The starting design is a 69-residue helical minibinder that lays its first and third helices against 6-carboxy-5,6,7,8-tetrahydropterin synthase. The structures and binding outcomes described here all come from computation, not experiment.

Target sequence: MKLQAIRLHDFSMGHRVIGEGPDNKCAHLHGHNYRVIFYCESEQESDTDNSSGYVVNLSIVKEKLCMWVEDNYDHRMMIWDKDPILSKLQELEPDHIVSVPFKPSTENIAHHLLTVVGPLQLAGTGARLTKVEIIETMKCSSIAEI

Starting design: RKRKRESFRELLKIVDAFLEETEKSGFDEEKAKEFVKEHSELFKANGFDEEDFLSFMKRNERIKEKLNQ

Predicted structure:
């Protein structure tokens, strides 16, 4: 039996995704009101190991994942570190540009949260992140899942 | 504190760079050990030792293999 703790967080962020051809409208700077949904499990294998009455403490998920996203993504512009406009954006907004080593598509953001940020933030807590869903519009979402 | 938040952002930056290089050259456990030694103060400040990072890297590789099936 698989028990999950689920927590969502809303944030507003700008980005662009370049390199998809000349008619790619996502190559222009734009933004979304994102919703990220984190799915966590206990690193323990058995339900009998749940001494706190929880599979995962939701306060840990909030503090380590949701508030991290709030502190690092909200009201910022995410730009690929090889994007040619990066330095100009950093001159204009020196404290609010999020430079990342991947093209900042919703799929890649979810993948990075699942495989890098989540494991680093949850280390030593007894929780592991198994799925990240990001909703960028009412019609569009991306899922990274183990 | 502000220094603890800055320390994690720095750790994330170097880990992201290391992962990018690993994608190009392949995972090498000895290189991962050397990476931790090179940045030992930063890892320790964030509560990671060598075993923690090696476990992280092995988990990351397993996830990539599943996604690439």
């Amino acid at each position: 039996m698989k028990l999950q703790a689920i927590r969502l967080h809303d944030f507003s962020m700008g980005h662009r995704v370049i390199g998809e051809g000349p008619d790619n409208k996502c190559a222009h700077l734009h933004g979304h009101n994102y919703r990220v949904i984190f799915y966590c499990e206990s690193e323990q294998e058995s339900d009998t190991d749940n001494s706190s009455g929880y599979v995962v403490n939701l306060s840990i998920v909030k503090e380590k994942l949701c508030m991290w996203v709030e502190d690092n993504y909200d009201h910022r512009m995410m730009i690929w570190d090889k994007d040619p406009i990066l330095s100009k954006l950093q001159e204009l907004e020196p404290d609010h540009i999020v430079s990342v080593p991947f093209k900042p598509s919703t799929e890649n953001i979810a993948h990075h949260l699942l495989t890098v940020v989540g494991p680093l933030q949850l280390a030593g807590t007894g929780a592991r992140l198994t799925k990240v869903e990001i909703i960028e519009t009412m019609k569009c979402s991306s899922i990274a899942e183990i | 504190r502000k220094r603890k938040r800055e320390s994690f952002r720095e750790l994330l930056k170097i880990v992201d760079a290391f992962l990018e290089e690993t994608e190009k050259s392949g995972f090498d456990e000895e290189k991962a050990k050397e990476f931790v030694k090179e940045h030992s103060e930063l890892f320790k400040a964030n509560g990671f030792d060598e075993e923690d990072f090696l476990s992280f890297m092995k988990r990351n590789e397993r996830i990539k293999e599943k996604l690439n099936q």

From the binder's first helix, Phe8, Leu12, Val15 and Leu19 cover a hydrophobic surface formed by the target's Trp68, Val116, Val117 and Leu120. Along the edge, binder Arg9 and Asp16 hydrogen-bond to target Asn72 and His112 respectively, and binder Glu20 forms a salt bridge with target Lys82. The binder's loop residue Phe48 and third-helix Phe56 close in on target Leu120, while its Asn60 bonds to the backbone of target Thr115 and its Ile63 rests on target Ile146. Each step mutates the baseline, the best design so far.

The first step, Ser55Glu/Lys66Leu in the third helix, is predicted to boost binding. Position 55 stays clear of the target, and Leu66 only grazes target Ile146, as the lysine did. Binder Lys13 gains a hydrogen bond to target Ser99. Leucine may be a more suitable neighbor for isoleucine, but the contacts offer no clear explanation. Both mutations enter the baseline.

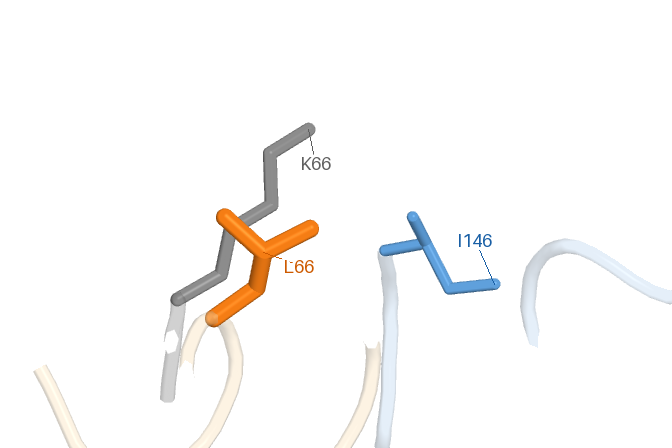
Lys66Leu beside target Ile146, with the old side chain gray, the new one orange and target residues blue. Each close-up shows one of several predicted models, with close polar atoms joined by dashes; the text follows the consensus of the predictions, so the two can differ.

With Asp52Met, also in the third helix, predicted affinity increases. The aspartate made no lasting contact, whereas methionine settles against target Ala123. A nonpolar side chain probably covers this methyl group better than a carboxylate can. The binder's Lys13 bond disappears, and Met52 is kept.

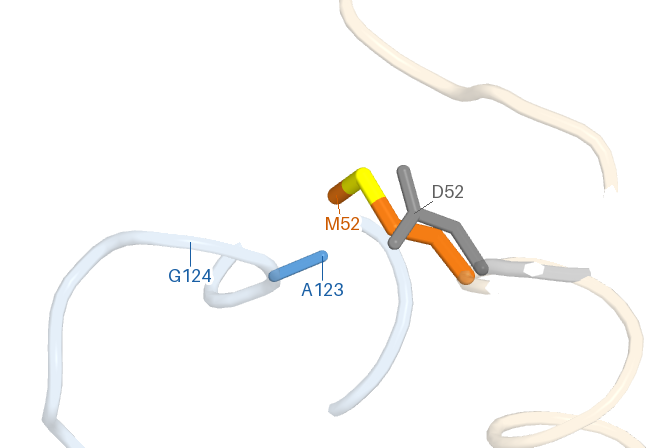
Asp52Met near target Ala123 and Gly124.

Phe8Ala/Glu20Asp, in the first helix, gives a much poorer predicted binder. The phenyl ring lay against target Trp68, Leu120 and Gln121, and alanine only brushes Gln121. The shorter Asp20 gives up the salt bridge to target Lys82. Removing the ring seems the likelier cause, though the mutations are not separated. The baseline stands.

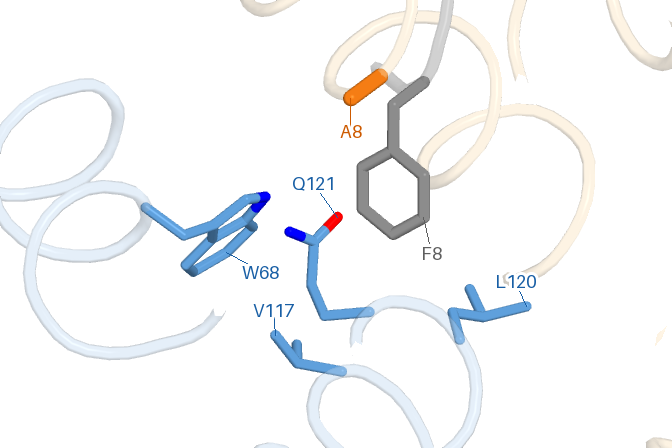
Phe8Ala among target Trp68, Val117, Leu120 and Gln121.

Predicted affinity is higher with Glu38Asp/Asn60His/Arg62Tyr. Position 38, in the second helix, and position 62, in the third, stay off the target. His60 trades the asparagine's backbone hydrogen bond for side-chain packing against target Thr115. That fit could explain the gain, although the other mutations may contribute. All three are carried forward.

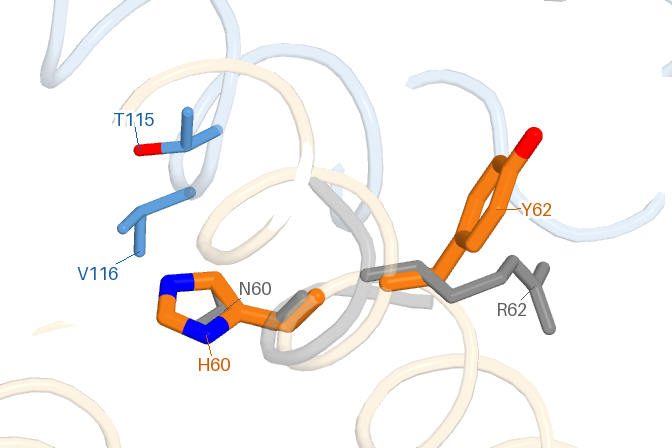
Asn60His and Arg62Tyr, with target Thr115 and Val116.

Arg9Phe/Phe48Ile is predicted to diminish binding. In this baseline, Arg9 hydrogen-bonds to target Asn72 and the backbone of Asp71, despite the nearby positive charge of target Arg76. Phenylalanine cannot make those bonds and leans on target Val98 instead. In the loop, Ile48 keeps target Leu120 but loses Ala123, and the salt bridges from binder Arg5 and Glu20 also go. Either mutation could be responsible, and neither is kept.

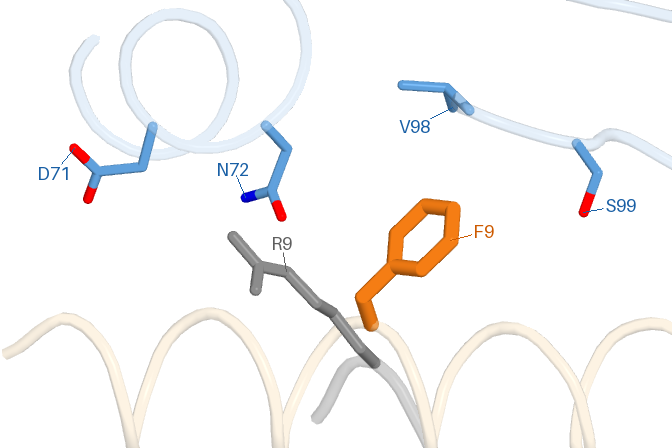
Arg9Phe with target Asp71, Asn72, Val98 and Ser99.

Arg1Asn/Met52Leu ranks higher and becomes the baseline. The N-terminal residue remains off the target, and Leu52 sits on target Ala123 as methionine did. Elsewhere, binder Arg59 now lies against target Pro119 and bonds to the backbone of Leu129, while binder His60 adds a bond to the backbone of target Thr115. The third helix may be better seated, apparently outweighing the loss of the binder's Arg5 and Glu20 salt bridges.

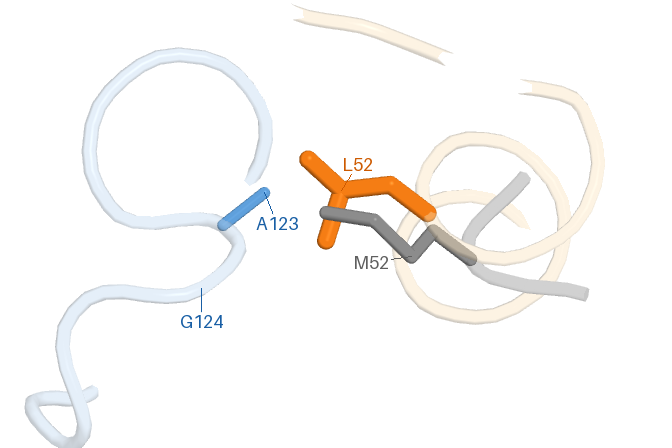
Met52Leu near target Ala123 and Gly124.

Predicted affinity decreases with Arg9Lys/His60Tyr. Lysine retains the charge but only skims target Asn72, without the guanidinium group's hydrogen bonds. Tyr60 spreads over target Thr115 and Val116 but drops the backbone bond, and binder Ile63 parts from target Leu114. Lost polar contacts on both helices may be the cost, even though the binder's Glu20 salt bridge returns. The pair is discarded.

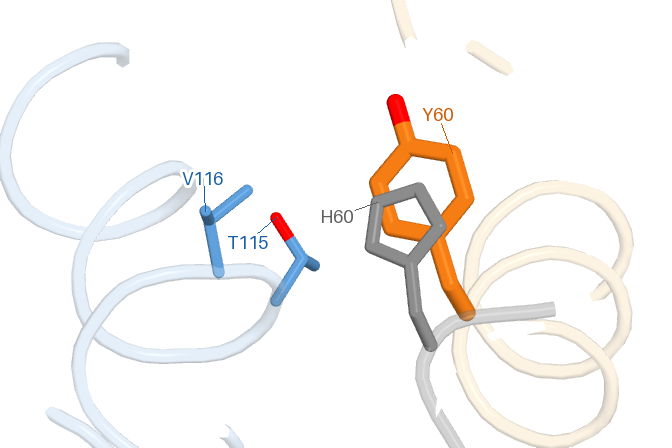
His60Tyr beside target Thr115 and Val116.

Glu10Ala leaves predicted affinity about the same. Neither side chain engages the target from this first-helix position, so the charge appears dispensable. The baseline retains Glu10.

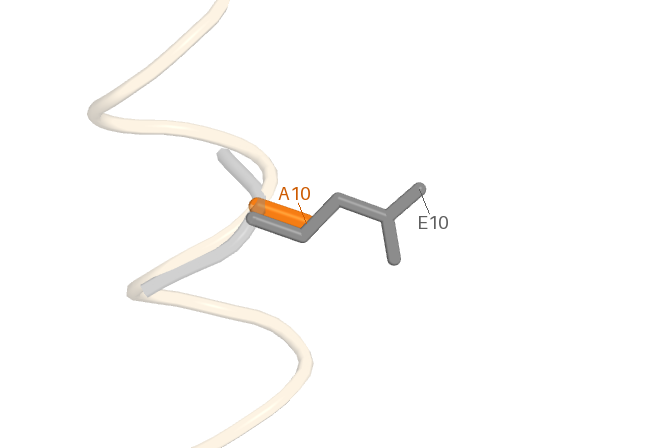
Glu10Ala, with no target residue close enough to draw.

Ser7Ala, in the same helix, ranks about level with the baseline and is not adopted. Position 7 is off the interface before and after. Binder Arg5 moves toward target Asn72 and Arg76, and binder Arg9 loses its backbone bond to target Asp71, with little apparent consequence.

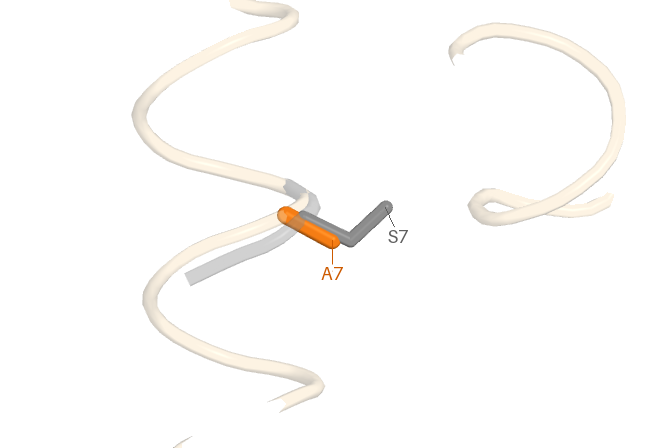
Ser7Ala, with no target residue near enough to show.

Arg9Tyr/Ile63Arg is a poorer predicted binder. Tyr9 exchanges the arginine's hydrogen bonds for contact with target Trp68 and Val98 and a bond to the backbone of Ser99. Arg63 still meets target Ile146, but replaces packing against Leu114 with a backbone hydrogen bond. Binder Arg59 also lets go of target Pro119, Arg128 and Leu129. A charge may sit badly on this nonpolar patch, though Tyr9 could equally be at fault. Both are dropped.

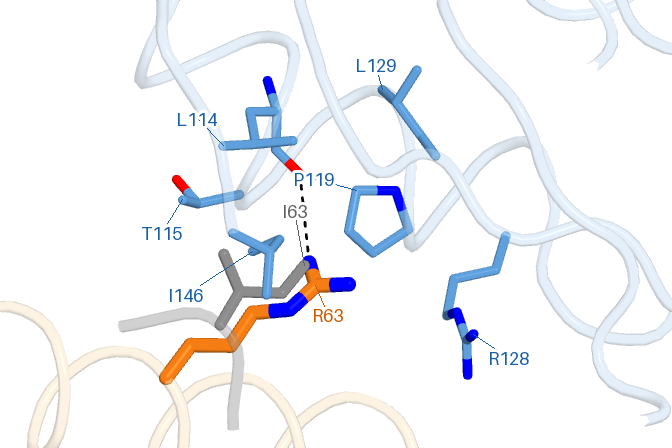
Ile63Arg with target Leu114, Thr115, Pro119, Arg128, Leu129 and Ile146.

With Lys4Arg, predicted binding is essentially unchanged. This swap early in the first helix preserves the charge, and neither residue holds a contact with the target. Lys4 stays.

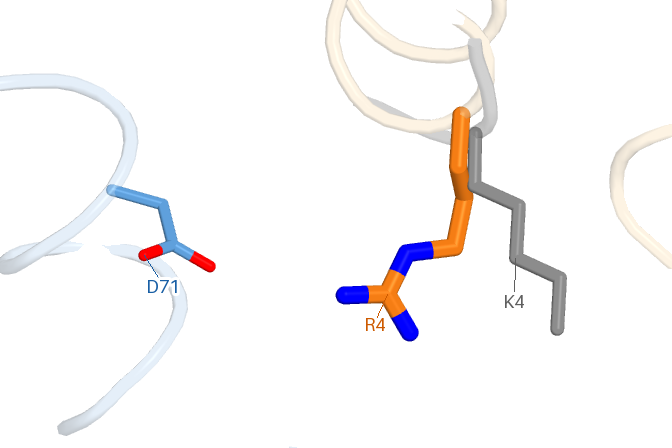
Lys4Arg near target Asp71.

Predicted affinity is far lower for Arg5Glu/Arg9Pro/Leu19Tyr, all in the first helix. The modelled complex is too uncertain to read new contacts from. In the baseline, Arg5 lies against target Asp71, Arg9 bonds to Asp71 and Asn72, and Leu19 covers target Val116. Glutamate could repel the aspartate, proline could disrupt the helix, and tyrosine might crowd the valine, but their effects cannot be separated. None is retained.

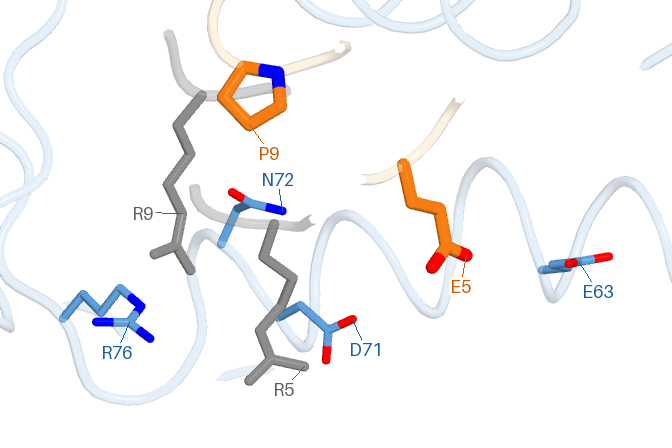
Arg9Pro and Arg5Glu, with target Glu63, Asp71, Asn72 and Arg76.

Leu12Met, on its own, is predicted to diminish binding. Leucine fits against target Trp68, His112 and Val117 from the middle of the first helix. Methionine touches these, along with Val116 and Leu120, only lightly, and binder Arg9 loses its hydrogen bonds. The site seems to require leucine's shape as well as its hydrophobicity, and Leu12 remains.

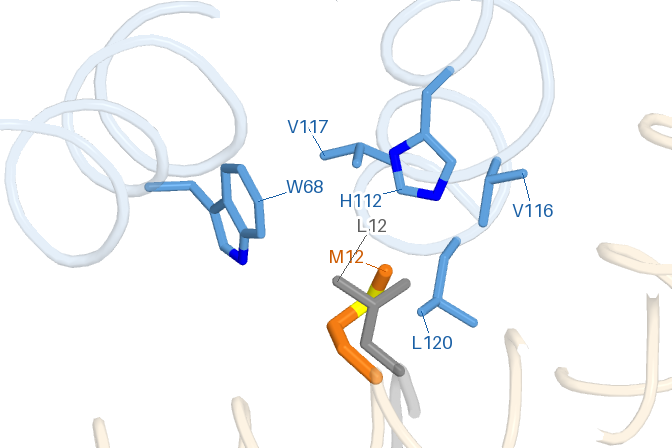
Leu12Met among target Trp68, His112, Val116, Val117 and Leu120.

Lys4Arg/Arg9Gln/Leu52Met ranks lower and is set aside. Arg4 again makes no contact, Gln9 keeps the bond to target Asn72 but not to Asp71, and Met52 still covers target Ala123. Binder Arg59 loses target Pro119 and Leu129, and binder Leu66 leaves target Ile146. Since Lys4Arg was neutral alone, suspicion falls on the other two, perhaps through a loosened third helix.

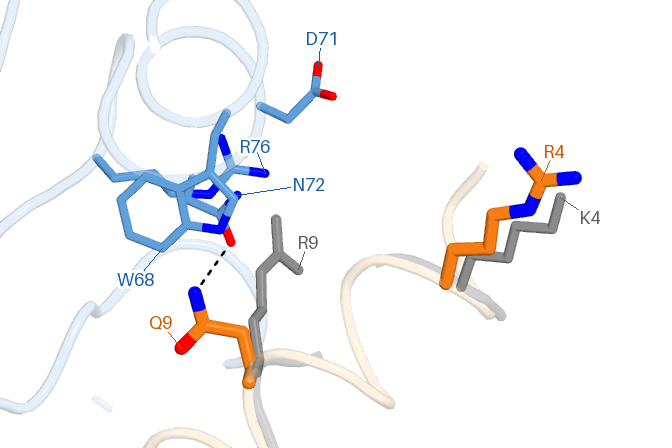
Arg9Gln and Lys4Arg, with target Trp68, Asp71, Asn72 and Arg76.

For Asp16Asn/Leu52Glu/Leu66Lys, predicted affinity is lower. Asn16 stays against target Pro101 but loses the aspartate's contact and hydrogen bond with His112. Glu52 makes only glancing contact with target Ala123 and Gly124. Lys66 still reaches target Ile146, though binder Leu67 no longer does. The charge at 52 is a plausible culprit, given the earlier gain from replacing aspartate there, but it is not isolated. The baseline holds.

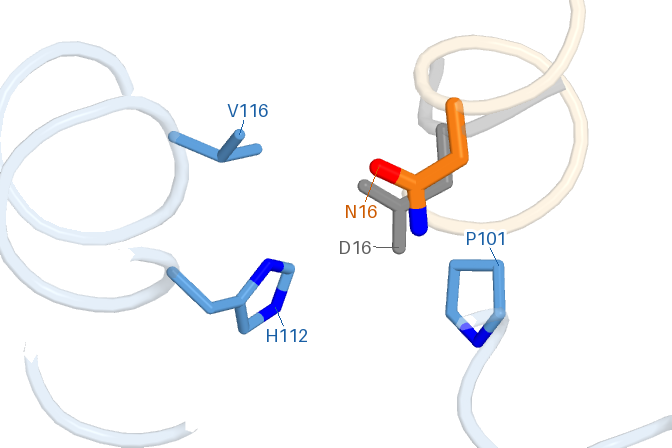
Asp16Asn with target Pro101, His112 and Val116.

Asp49Thr/Lys58Arg makes no appreciable difference to predicted binding and is not kept. Neither the loop position nor the third-helix position meets the target, before or after. Binder Phe56 loses target Val116, and binder Arg59 loses target Pro119 and Leu129, which cautions against explaining other outcomes by Arg59 alone.

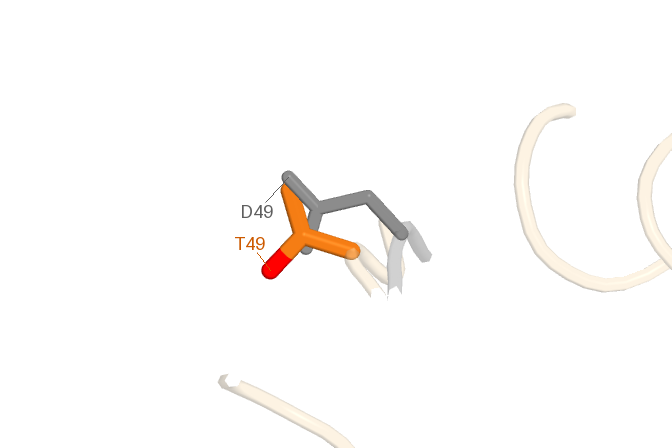
Asp49Thr, with no target residue within drawing range.

Lys13Asp is about as good a predicted binder as the baseline. The first-helix lysine has by now regained its hydrogen bond to target Ser99, and aspartate makes no contact in its place. That peripheral bond appears to be worth little, although Lys13 stays.

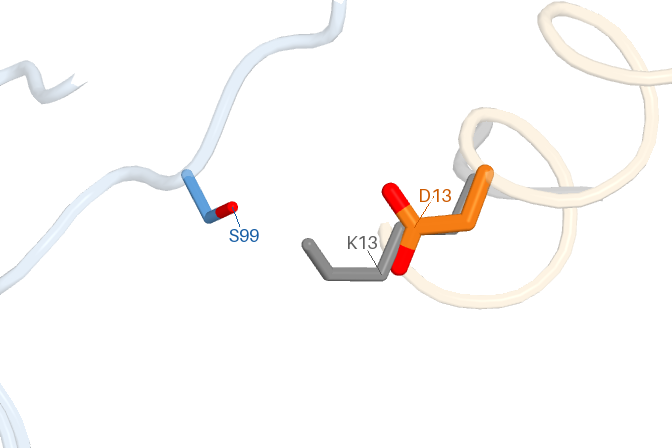
Lys13Asp near target Ser99.

Predicted affinity decreases sharply with Leu12Ile/His60Lys. Ile12 keeps target Trp68 and Val117 but misses His112, and binder Phe8 comes away from Trp68. Lys60 lies on target Thr115 without the histidine's backbone bond. Branching close to the backbone at 12 may disturb the hydrophobic core of the interface, though the lysine could share the blame. Neither is adopted.

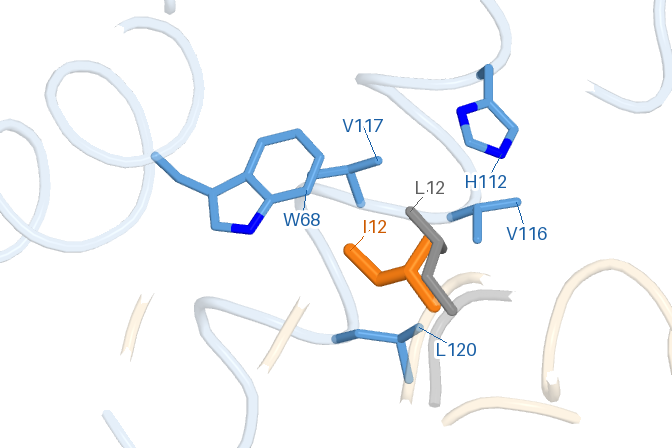
Leu12Ile among target Trp68, His112, Val116, Val117 and Leu120.

Arg9Gln/Asp16Pro ranks about the same as the baseline, which is retained. Gln9 preserves the bond to target Asn72, while Pro16 rests on target Pro101 and gives up His112. Binder Leu12 and Leu19 lose target His112 and Val116 respectively, and binder Lys2 gains a salt bridge with target Asp95. The contacts do not readily explain this tolerance of proline in a helix, but the result suggests that neither Arg9 nor Asp16 is indispensable.

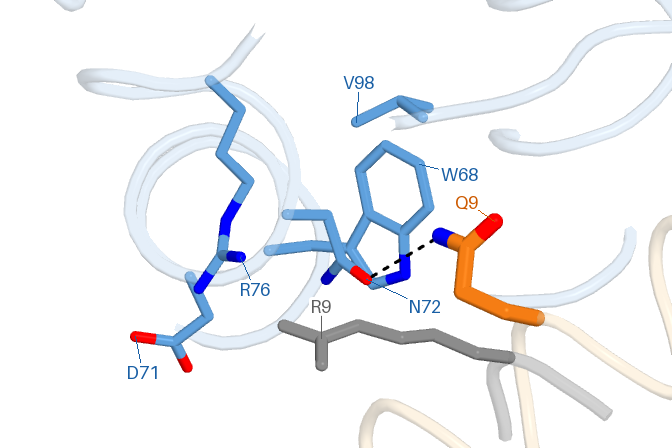
Arg9Gln with target Trp68, Asp71, Asn72, Arg76 and Val98.

The best design overall is the baseline established by Arg1Asn/Met52Leu. Relative to the start it carries Arg1Asn/Glu38Asp/Asp52Leu/Ser55Glu/Asn60His/Arg62Tyr/Lys66Leu. Its predicted affinity is far higher, and its interface is modelled with confidence.

Final design: NKRKRESFRELLKIVDAFLEETEKSGFDEEKAKEFVKDHSELFKANGFDEELFLEFMKRHEYIKELLNQ

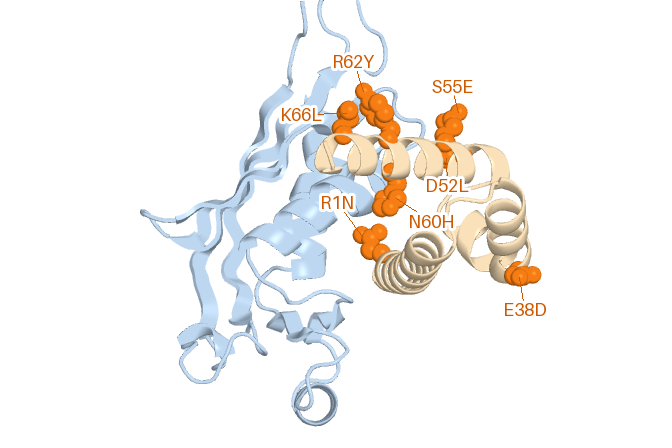
The whole final complex, with the target pale blue, the binder pale orange and side chains that differ from the start as orange spheres.

The predictions favor a binder that closely covers the target's hydrophobic surface from Trp68 across Val116, Val117 and Leu120. On the first helix, that means an aromatic ring at 8 and leucine at 12, with Phe48 and Phe56 completing the cover around target Leu120. Along the third helix, they favor a nonpolar residue at 52 over target Ala123, histidine at 60 for both packing and hydrogen bonding with target Thr115, and aliphatic residues at 63, 66 and 67 toward target Leu114 and Ile146. At the polar edge, they favor a side chain at 9 that bonds to target Asn72, either arginine or, in one combination, glutamine. Binder positions 4, 7, 10, 13, 49 and 58 tolerate the changes tried.

The clearest things to avoid are methionine at 12 and an acidic residue at 52. Alanine at 8, aromatics or lysine at 9, isoleucine at 12, tyrosine or lysine at 60 and arginine at 63 also accompany lower predicted affinity, though each appears only alongside other mutations.